User: The patch I want to bind is crowded with positive charge, several arginines and a lysine, but it also has an oily isoleucine and tyrosine, small serines and glycines, and an aspartate that could repel a binder's acids. How does a small helical protein satisfy all of that at once? The target is a flavin reductase family protein from Chloroflexota, and I have a starting binder of 89 residues.

Target sequence: MAKVQMGPGTSIYPMPTLLVGANVDGRPNFMTVAWGNIANAEPPMVTVAIRGSRHTHKGIEQNRTFSVNIPSADLVKETDYCGIASGAKVDKVKDCQFTVFYGKLDTAPMIEQCPVNIECSVLHSLELGSHTLYVGRIEEVHVSSDCLTDGRIDLDKIKPLAYLGDPSRQYHGIGKLQGKGFSIGLEIKGKK

Starting binder: MYKFEVEVPESQKKMADALVEFFNKNMEDLGFDDEVYQDIVEVLSDNFPDKKLKDLTKEEIEKAFEENRPDLKYDAKVFAKQLEKYKKK

The predicted pose of the binder on its target:
């Protein structure tokens, strides 16, 4: 099958869908981020890439804290809105009717309506050009009690969103199970 | 219906108004957030206040952002490409 060279680009498919929170001048603000992921297991760390000119970037620089909030599919409109609108011009918390809470960190606002909330303190930041890459130490993870089954995270209750960036710019739910990890691959090993 | 708006000095309104009109007609194709739209208006209306949008070249756009907002260089390229596409049809 022939390949077509598309030139350098930024798209990985799929990406997570995250709401990054920070206090900005003492007020909670959230922005949607697809450019984030787990960076380290022990101690646990996350990365998020934030445009340097953004309202949220200002807040992270002020406080050296941020939150990562996992929206459910039920919040897709609010999630997209937080990726479009600027917290410098509108009150996204009010517009989305978010209920904000804090945990261990005084300046990492979290969204009660999101099934999973992660409190982060900044360990490292890299100025990459268009974006600052933040490495956050995960200080705490909160999970909504109605998204647990037998005390464990239940992804069917969380209903997380995957993001397909340019050119499509689409949010998708998680599709059908394709195989159990650390299991389905053993079928290859068992063939001789 | 959502409509992007911006305030600029009177001397900058010729370019700014043309950009606002272009953005409101092409938002789905461009896919920027409101801060990027605002930043593009500010840079281009400051650097080219008296130029017609149709006469603005890709090279002028990219140079203006390289000199004033290099953090938006990628977005400038996306905008310039869509503007060239619009000029042809």
């Amino acid at each position: 099958m022939a390949k077509v060279q598309m030139g350098p680009g930024t798209s990985i498919y799929p990406m997570p869908t995250l709401l990054v929170g920070a206090n900005v001048d003492g007020r909670p603000n959230f922005m949607t981020v697809a450019w984030g992921n787990i960076a380290n297991a022990e101690p646990p760390m996350v990365t998020v890439a934030i445009r340097g000119s953004r309202h949220t970037h200002k807040g992270i620089e002020q406080n050296r804290t941020f939150s990562v909030n996992i929206p459910s599919a039920d919040l897709v409109k609010e999630t997209d809105y937080c990726g479009i609108a600027s917290g410098a011009k509108v009150d996204k918390v009010k517009d989305c009717q978010f209920t904000v809470f804090y945990g261990k960190l005084d300046t990492a606002p979290m969204i009660e309506q999101c099934p999973v909330n992660i409190e982060c303190s900044v360990l490292h930041s890299l100025e990459l050009g268009s974006h600052t890459l933040y490495v956050g130490r995960i200080e705490e993870v909160h999970v909504s009690s109605d998204c647990l089954t037998d005390g464990r995270i239940d992804l069917d209750k969380i209903k997380p969103l995957a993001y397909l960036g340019d050119p499509s710019r689409q949010y998708h739910g998680i599709g059908k199970l394709q195989g159990k990890g650390f299991s389905i691959g053993l079928e290859i090993k068992g063939k001789k | 219906m959502y409509k992007f708006e911006v305030e600029v000095p009177e001397s900058q309104k010729k370019m700014a108004d043309a950009l606002v009109e272009f953005f409101n007609k092409n938002m789905e194709d461009l896919g920027f957030d409101d801060e990027v739209y605002q930043d593009i208006v500010e840079v281009l209306s400051d650097n080219f206040p008296d130029k017609k949008l149709k006469d603005l070249t890709k090279e002028e756009i990219e140079k203006a952002f390289e000199e004033n907002r290099p953090d938006l260089k990628y977005d400038a390229k996306v905008f310039a490409k869509q503007l060239e596409k619009y000029k042809k049809k």

Reply: The starting binder meets the charge mostly with acids. Its Asp33 and Glu35 pair with target Arg54, and its Asp75 pairs with target Arg51. The end of its first helix bonds to target Arg169 through the backbone, and Asp33 and Asp34 pack on target Ile84. Structures and binding verdicts alike are computed here, not measured. The starting binder is the first template, and each candidate is compared with the current one.

User: Would you be able to tell me whether L30I with D75Q damages the interface? Leu30, in helix 1, bonds to target Arg169 through its backbone, and Asp75, in helix 4, forms a salt bridge with target Arg51.

Reply: Yes, binding likely suffers, so the template stays. The model gives no trustworthy placement for the new side chains. A plausible reason is that glutamine carries no charge to pair with Arg51.

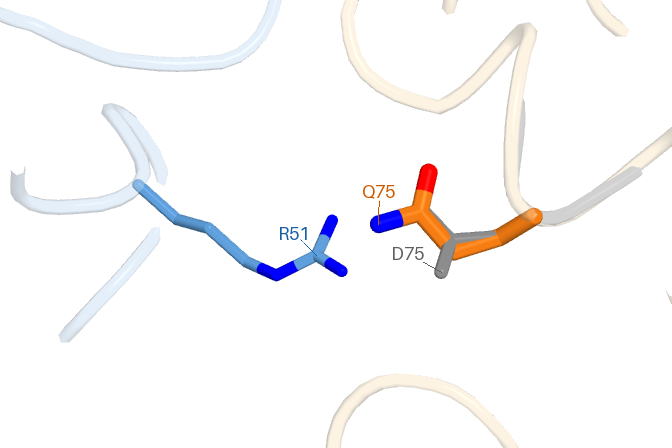
D75Q laid onto the earlier design's pose, with the old side chain gray, the new one orange and target Arg51 blue. Throughout, dashed lines are the polar contacts of just the one model drawn; a bond that most other predictions lack is treated as absent in the text.

User: With respect to the target, is the E35N and L72F variant predicted to be an improvement on the template? Glu35, in helix 2, packs on Arg54 and Ser86, with a salt bridge to the first and a hydrogen bond to the second. Leu72, in a loop, only grazes Arg51.

Reply: No, a step backward is predicted, and the template is unchanged. The new contacts can't be read reliably. Asparagine is neutral, so losing the charge opposite Arg54 may be part of the cost.

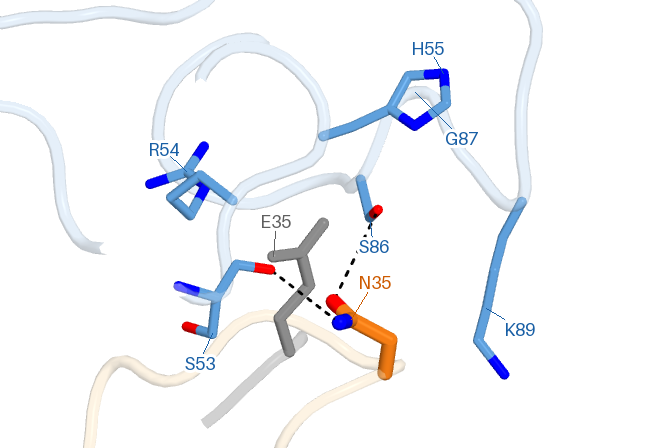
E35N beside target residues Ser53, Arg54, His55, Ser86, Gly87 and Lys89.

User: Is the D33I, E35Q and Q38E variant predicted to strengthen or weaken binding? Asp33, in the loop before helix 2, pairs with Arg54 and packs on Ile84. Glu35 has the contacts you just heard, and Gln38, in helix 2, hydrogen-bonds to target Lys89.

Reply: Predicted to weaken it, so nothing carries forward. The modelled pose is too uncertain to show what replaces those contacts. Two acids facing Arg54 disappear together, which probably hurts. Whether Q38E helps or harms can't be told from this mixture.

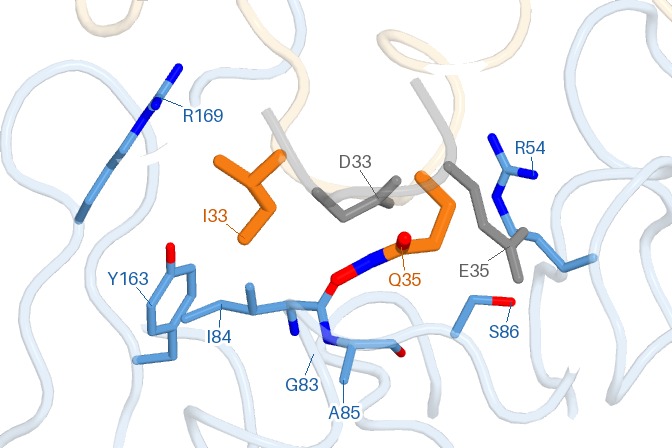
E35Q and D33I near target residues Arg54, Gly83, Ile84, Ala85, Ser86, Tyr163 and Arg169.

User: Thinking about Y74N and D75Y for the binder. Worth it? Tyr74, in helix 4, has no lasting target contact, while its neighbor Asp75 holds Arg51.

Reply: Probably not; binding is predicted to fall, and the template stands. The new side chains have no dependable position. Tyrosine at 75 is bulky and uncharged, so it likely can't replace the salt bridge.

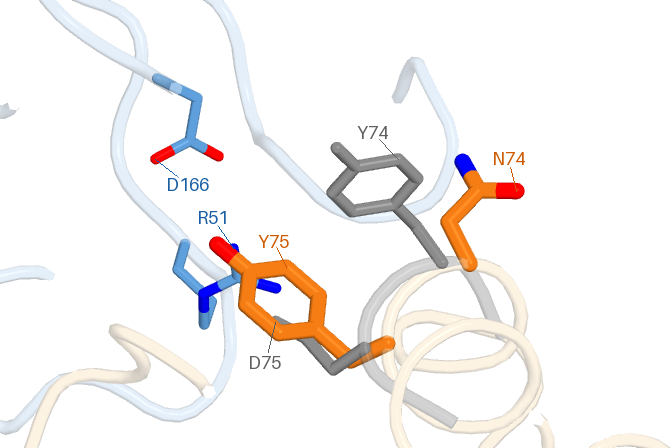
D75Y and Y74N with target residues Arg51 and Asp166.

User: Tell me if G31E plus D71P compromises binding. Gly31, in a loop, brushes Arg169. Asp71, in another loop, lightly touches Arg51, Gly129 and Ser130.

Reply: Yes, binding is predicted to be compromised, and the template is kept. The modelled contacts are too unsure to explain why, or to say which mutation matters more.

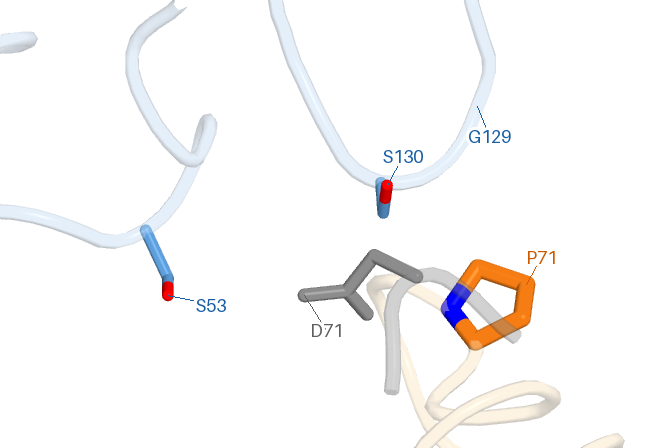
D71P laid onto the earlier design's pose, near target residues Ser53, Gly129 and Ser130.

User: Is L30D, R69T and D75Q tolerated without loss of affinity? Leu30 and Asp75 are as before, and Arg69, in a loop, sits lightly against Ser53.

Reply: No, affinity is predicted to be lost, and the same template continues. No reliable new contacts emerge. The neutral glutamine opposite Arg51 is again a likely contributor, though three mutations share the result.

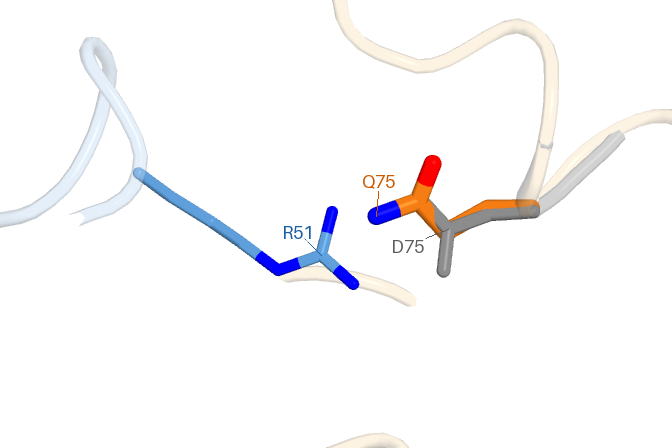
D75Q laid onto the earlier design's pose, beside target Arg51.

User: Would D33E, D39A and D75T damage the interface? Asp33 pairs with Arg54 and packs on Ile84, Asp39, in helix 2, skims Ser53, and Asp75 pairs with Arg51.

Reply: Yes, binding likely suffers; the template doesn't change. The replacements can't be placed with confidence. D33E keeps its charge, but the other two mutations each remove an acid from a binder facing a basic patch, a probable cost.

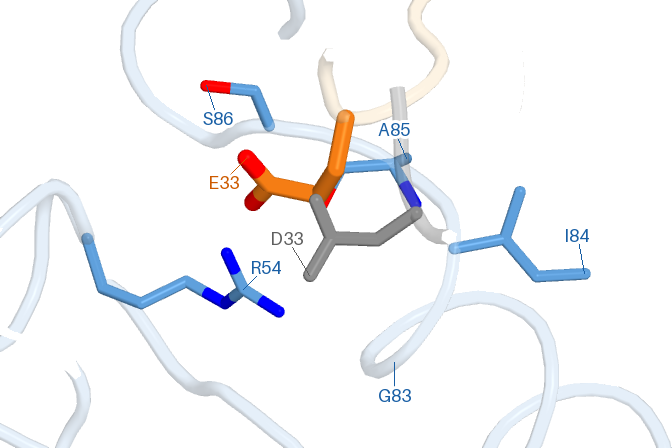
D33E near target residues Arg54, Gly83, Ile84, Ala85 and Ser86.

User: Is the L30K and D75V variant predicted to improve on the template? Leu30 contributes its backbone bond to Arg169, and Asp75 its salt bridge to Arg51.

Reply: No, it is a predicted step backward, and the template remains. The contacts of Lys30 and Val75 stay unresolved. Valine can't form a salt bridge, which fits the other neutral replacements at 75.

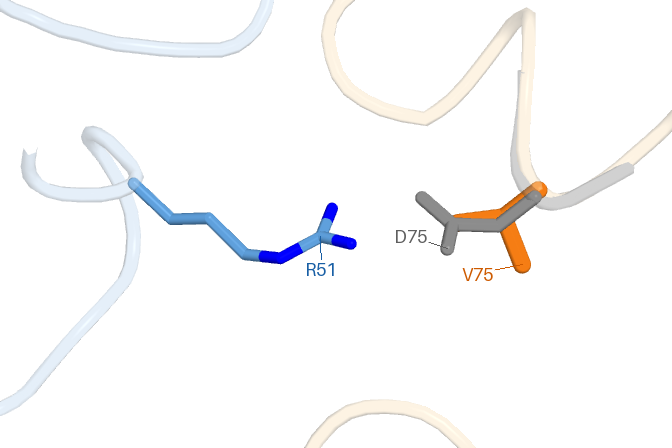
D75V laid onto the earlier design's pose, beside target Arg51.

User: Is D29E, on its own, predicted to strengthen or weaken binding? Asp29, in helix 1, bonds to Arg169 through its backbone.

Reply: Neither; predicted binding stays about the same, and the template is retained. Glu29 merely skims Arg169 in the model. Since the negative charge is kept, the swap is probably a mild one.

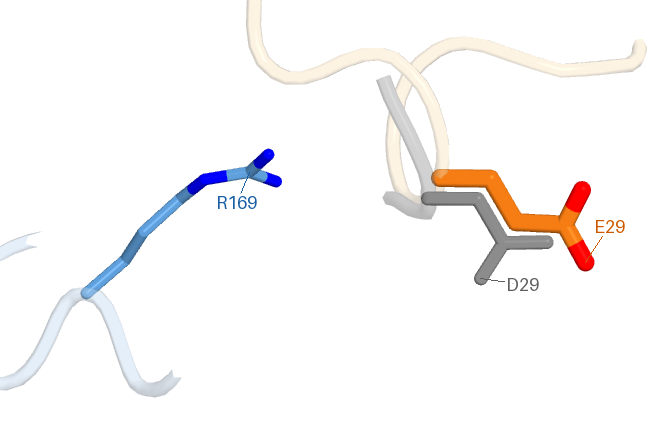
D29E beside target Arg169.

User: Thinking about E35R and D71I. Worth it? Glu35 pairs with Arg54 and bonds to Ser86, and Asp71 lies loosely against Arg51, Gly129 and Ser130.

Reply: Probably not; a drop in binding is predicted, with no change of template. The new arrangement is unclear, but arginine at 35 would put like charge near Arg54, a likely source of repulsion.

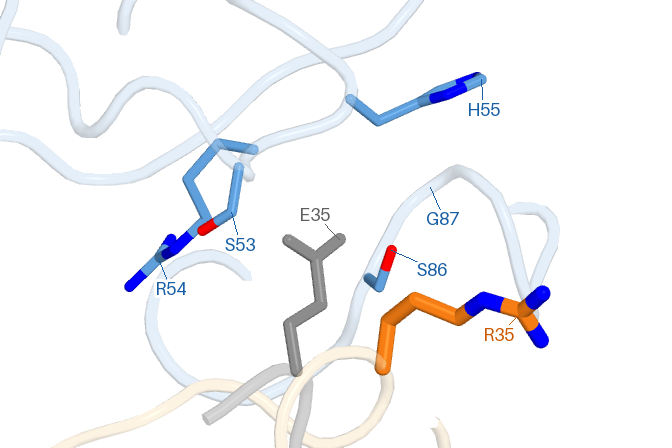
E35R near target residues Ser53, Arg54, His55, Ser86 and Gly87.

User: Tell me if D29Q, V36T and D71Y compromises binding. Asp29 has its backbone bond to Arg169, Val36, in helix 2, glances against Arg51 and Arg54, and Asp71 is the loop acid again.

Reply: Yes, binding is predicted to be compromised, and the template holds its place. The model leaves the new contacts undefined. Two acids near arginines are gone, which may explain some of the loss.

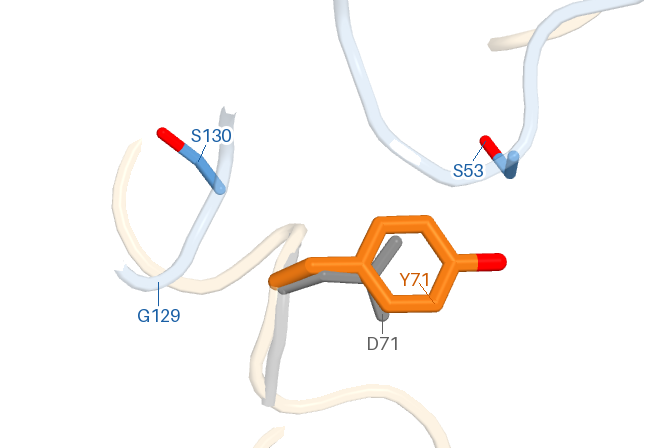
D71Y laid onto the earlier design's pose, near target residues Ser53, Gly129 and Ser130.

User: Is E35S, D71E and D75E tolerated without loss of affinity? Glu35 gives up its links to Arg54 and Ser86, Asp71 its light loop contacts, and Asp75 its salt bridge to Arg51.

Reply: Yes, and predicted affinity even improves, so all three mutations enter the template. Ser35 hydrogen-bonds to Ser53 and packs on it and Arg54, Glu71 packs on Gly129 and Ser130, and Glu75 keeps the salt bridge. Asp33 now also pairs with Arg51, and Asp39 bonds to Ser53. The added acid pairing with Arg51 probably helps, but no single mutation can claim the gain.

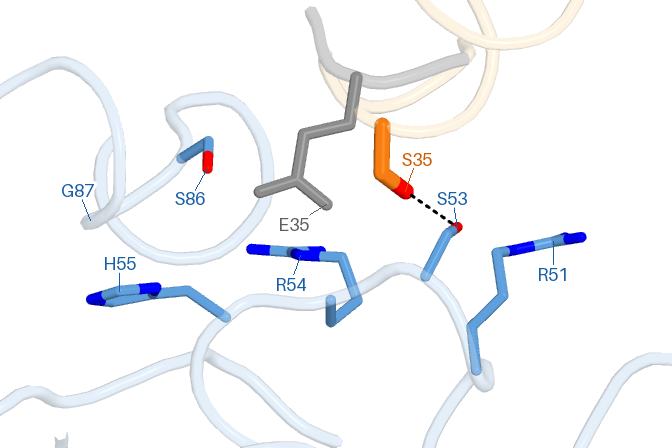
E35S near target residues Arg51, Ser53, Arg54, His55, Ser86 and Gly87.

User: From that new template, would D29E with Q38D damage the interface? Asp29 now only skims Arg169, and Gln38 hydrogen-bonds to Lys89.

Reply: No, it likely benefits binding, and by a large predicted margin. Both mutations join the template. Asp38 forms a salt bridge with Lys89, a good match of opposite charges. Nearby, Tyr2 moves its packing from Tyr81 to Ile84, Asp34 packs on Ser86 and Lys89, and Ser35 loses its bond to Ser53. D29E alone is neutral in the earlier template, which points toward Q38D without proving it.

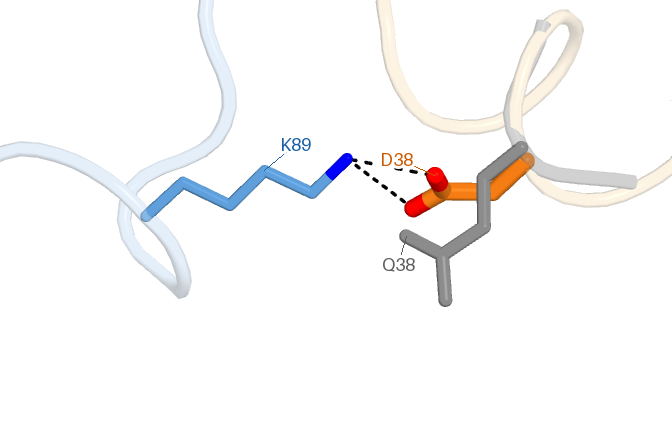
Q38D beside target Lys89.

User: Is the E5D, Y74W and E75Q variant predicted to be an improvement on this template? Glu5, in a loop, bonds to Lys89 through its backbone, Tyr74 now hydrogen-bonds to target Asp166, and Glu75 pairs with Arg51.

Reply: No, it is a large predicted step backward, and the template stays. The new contacts are not dependable. Gln75 again lacks the charge for Arg51, a likely part of the loss, though the three effects can't be separated.

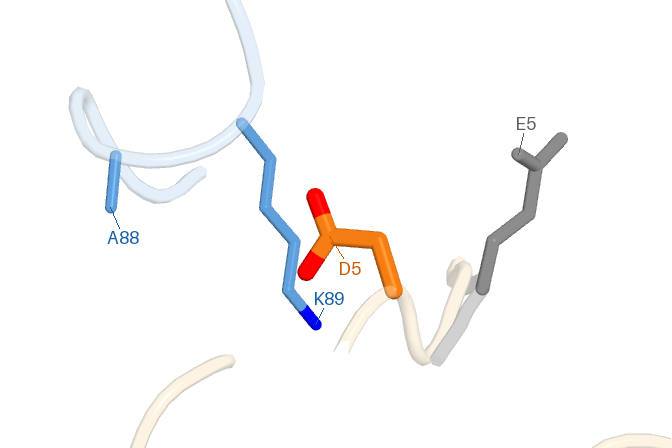
E5D laid onto the earlier design's pose, near target residues Ala88 and Lys89.

User: Is M27R predicted to strengthen or weaken binding? Met27, in helix 1, has no lasting contact with the target.

Reply: Predicted to strengthen it, and as the only mutation it earns the credit and joins the template. Arg27 itself just grazes Ile84. Tyr2 packs on Tyr81 again and Asp34 on Ile84, while Asp34 gives up Ser86 and Lys89, including a salt bridge to the lysine. These mixed changes don't clearly explain the gain.

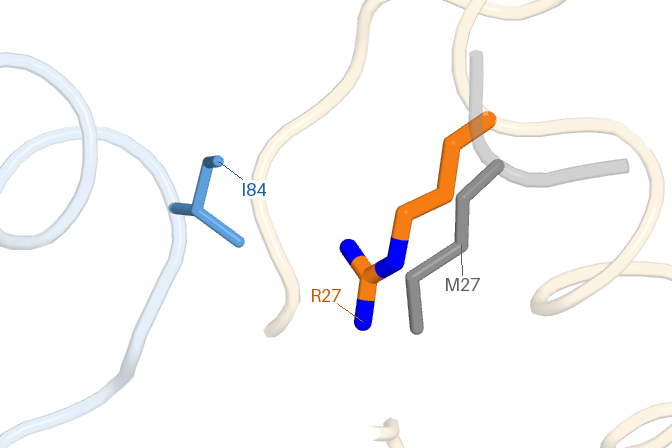
M27R beside target Ile84.

User: Thinking about E28Y and G31E. Worth it? Glu28, in helix 1, bonds to Arg169 through its backbone, and Gly31 barely meets that arginine.

Reply: Probably not; binding is predicted to fall, and the template is unaltered. Tyr28 only skims Arg169. Glu31 makes many contacts, packing on Tyr163, Gly165, Asp166 and Arg169 and hydrogen-bonding to Tyr163 and the backbone of Asp166. It also sits close to the like charge of Asp166, and that repulsion may offset the gains.

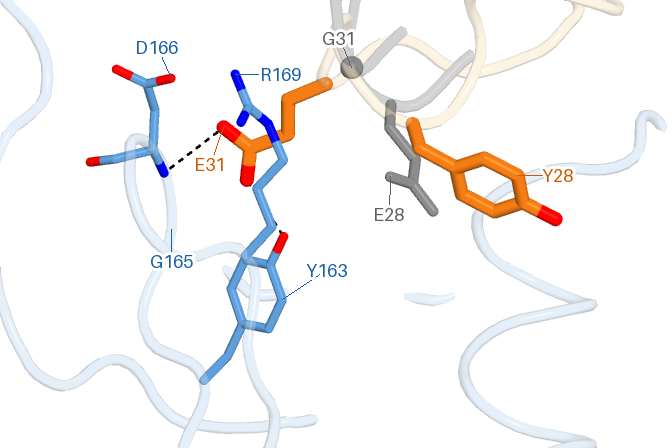
G31E and E28Y near target residues Tyr163, Gly165, Asp166 and Arg169.

User: Tell me if S35Q plus E71L compromises binding. Ser35 packs on Ser53 and Arg54, and Glu71 on Gly129 and Ser130.

Reply: Yes, binding is predicted to be badly compromised, so neither mutation is kept. Gln35 packs only on Ser53 and Leu71 only on Gly129. Asp33 also loses its salt bridge with Arg51, and Asp39 its bond to Ser53. The lost charge pairing is a likely cost, whichever mutation causes it.

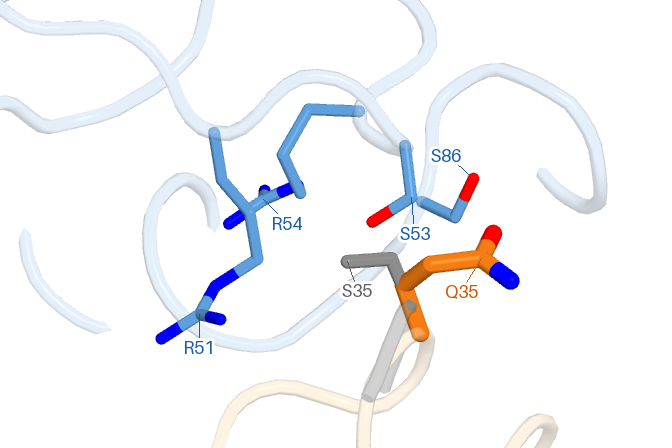
S35Q near target residues Arg51, Ser53, Arg54 and Ser86.

User: Is K14P, S35D and D46E tolerated without loss of affinity? Lys14, in helix 1, and Asp46, in helix 2, have no lasting target contact, while Ser35 packs on Ser53 and Arg54.

Reply: No, a large loss of affinity is predicted, and the template stands. Asp35 does gain a salt bridge with Arg54 and a hydrogen bond to Ser86, and Lys3 a backbone bond to Lys89. But Tyr2 loses its packing on Tyr81, Ile84 and Ala85. Proline tends to disrupt helices, so K14P may be to blame, though this mixture can't confirm it.

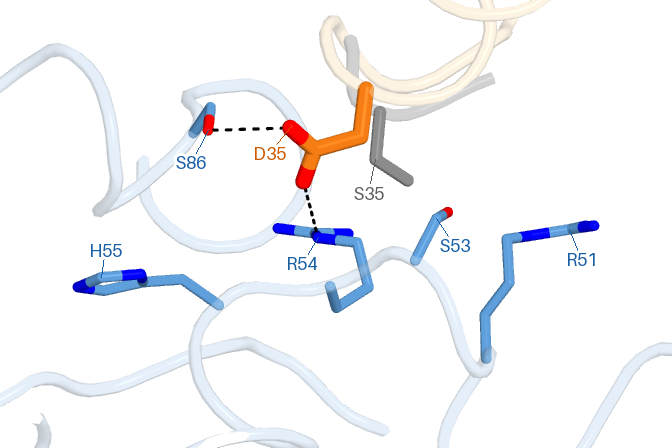
S35D near target residues Arg51, Ser53, Arg54, His55 and Ser86.

User: So which design comes out best?

Reply: The last template, which carries M27R, D29E, E35S, Q38D, D71E and D75E. It is predicted to bind far better than the starting binder.

Best design: MYKFEVEVPESQKKMADALVEFFNKNREELGFDDSVYDDIVEVLSDNFPDKKLKDLTKEEIEKAFEENRPELKYEAKVFAKQLEKYKKK

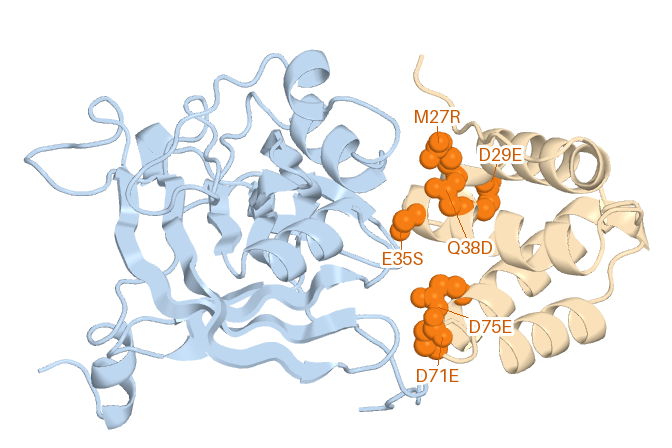
The whole final complex, with the target pale blue, the binder pale orange, and the side chains that differ from the start as orange spheres.

User: What does this target want from a binder, then?

Reply: The predictions favor acids placed against its basic residues. Position 75 wants a negative side chain for Arg51: glutamate sits in the best design, and every candidate with a neutral residue there fares worse, though always alongside other mutations. Asp33 is worth keeping, since it reaches Arg51 and Arg54 and packs on Ile84. Aspartate at 38 suits Lys89, and glutamate at 71 suits the loop at Gly129 and Ser130, where proline, isoleucine, tyrosine and leucine all appear in weaker candidates.

Charge isn't the whole answer. Small, polar serine at 35 belongs to the best design, while Asp35 appears in a much weaker one despite pairing with Arg54. Tyr2 covers the oily spot around Tyr81, Ile84 and Ala85. At the end of helix 1, the backbone of Glu28 holds Arg169, and position 29 accepts either acid. What to avoid, as far as grouped mutations can show, is neutral residues opposite Arg51, positive charge near Arg54, and glutamate at 31, close to Asp166.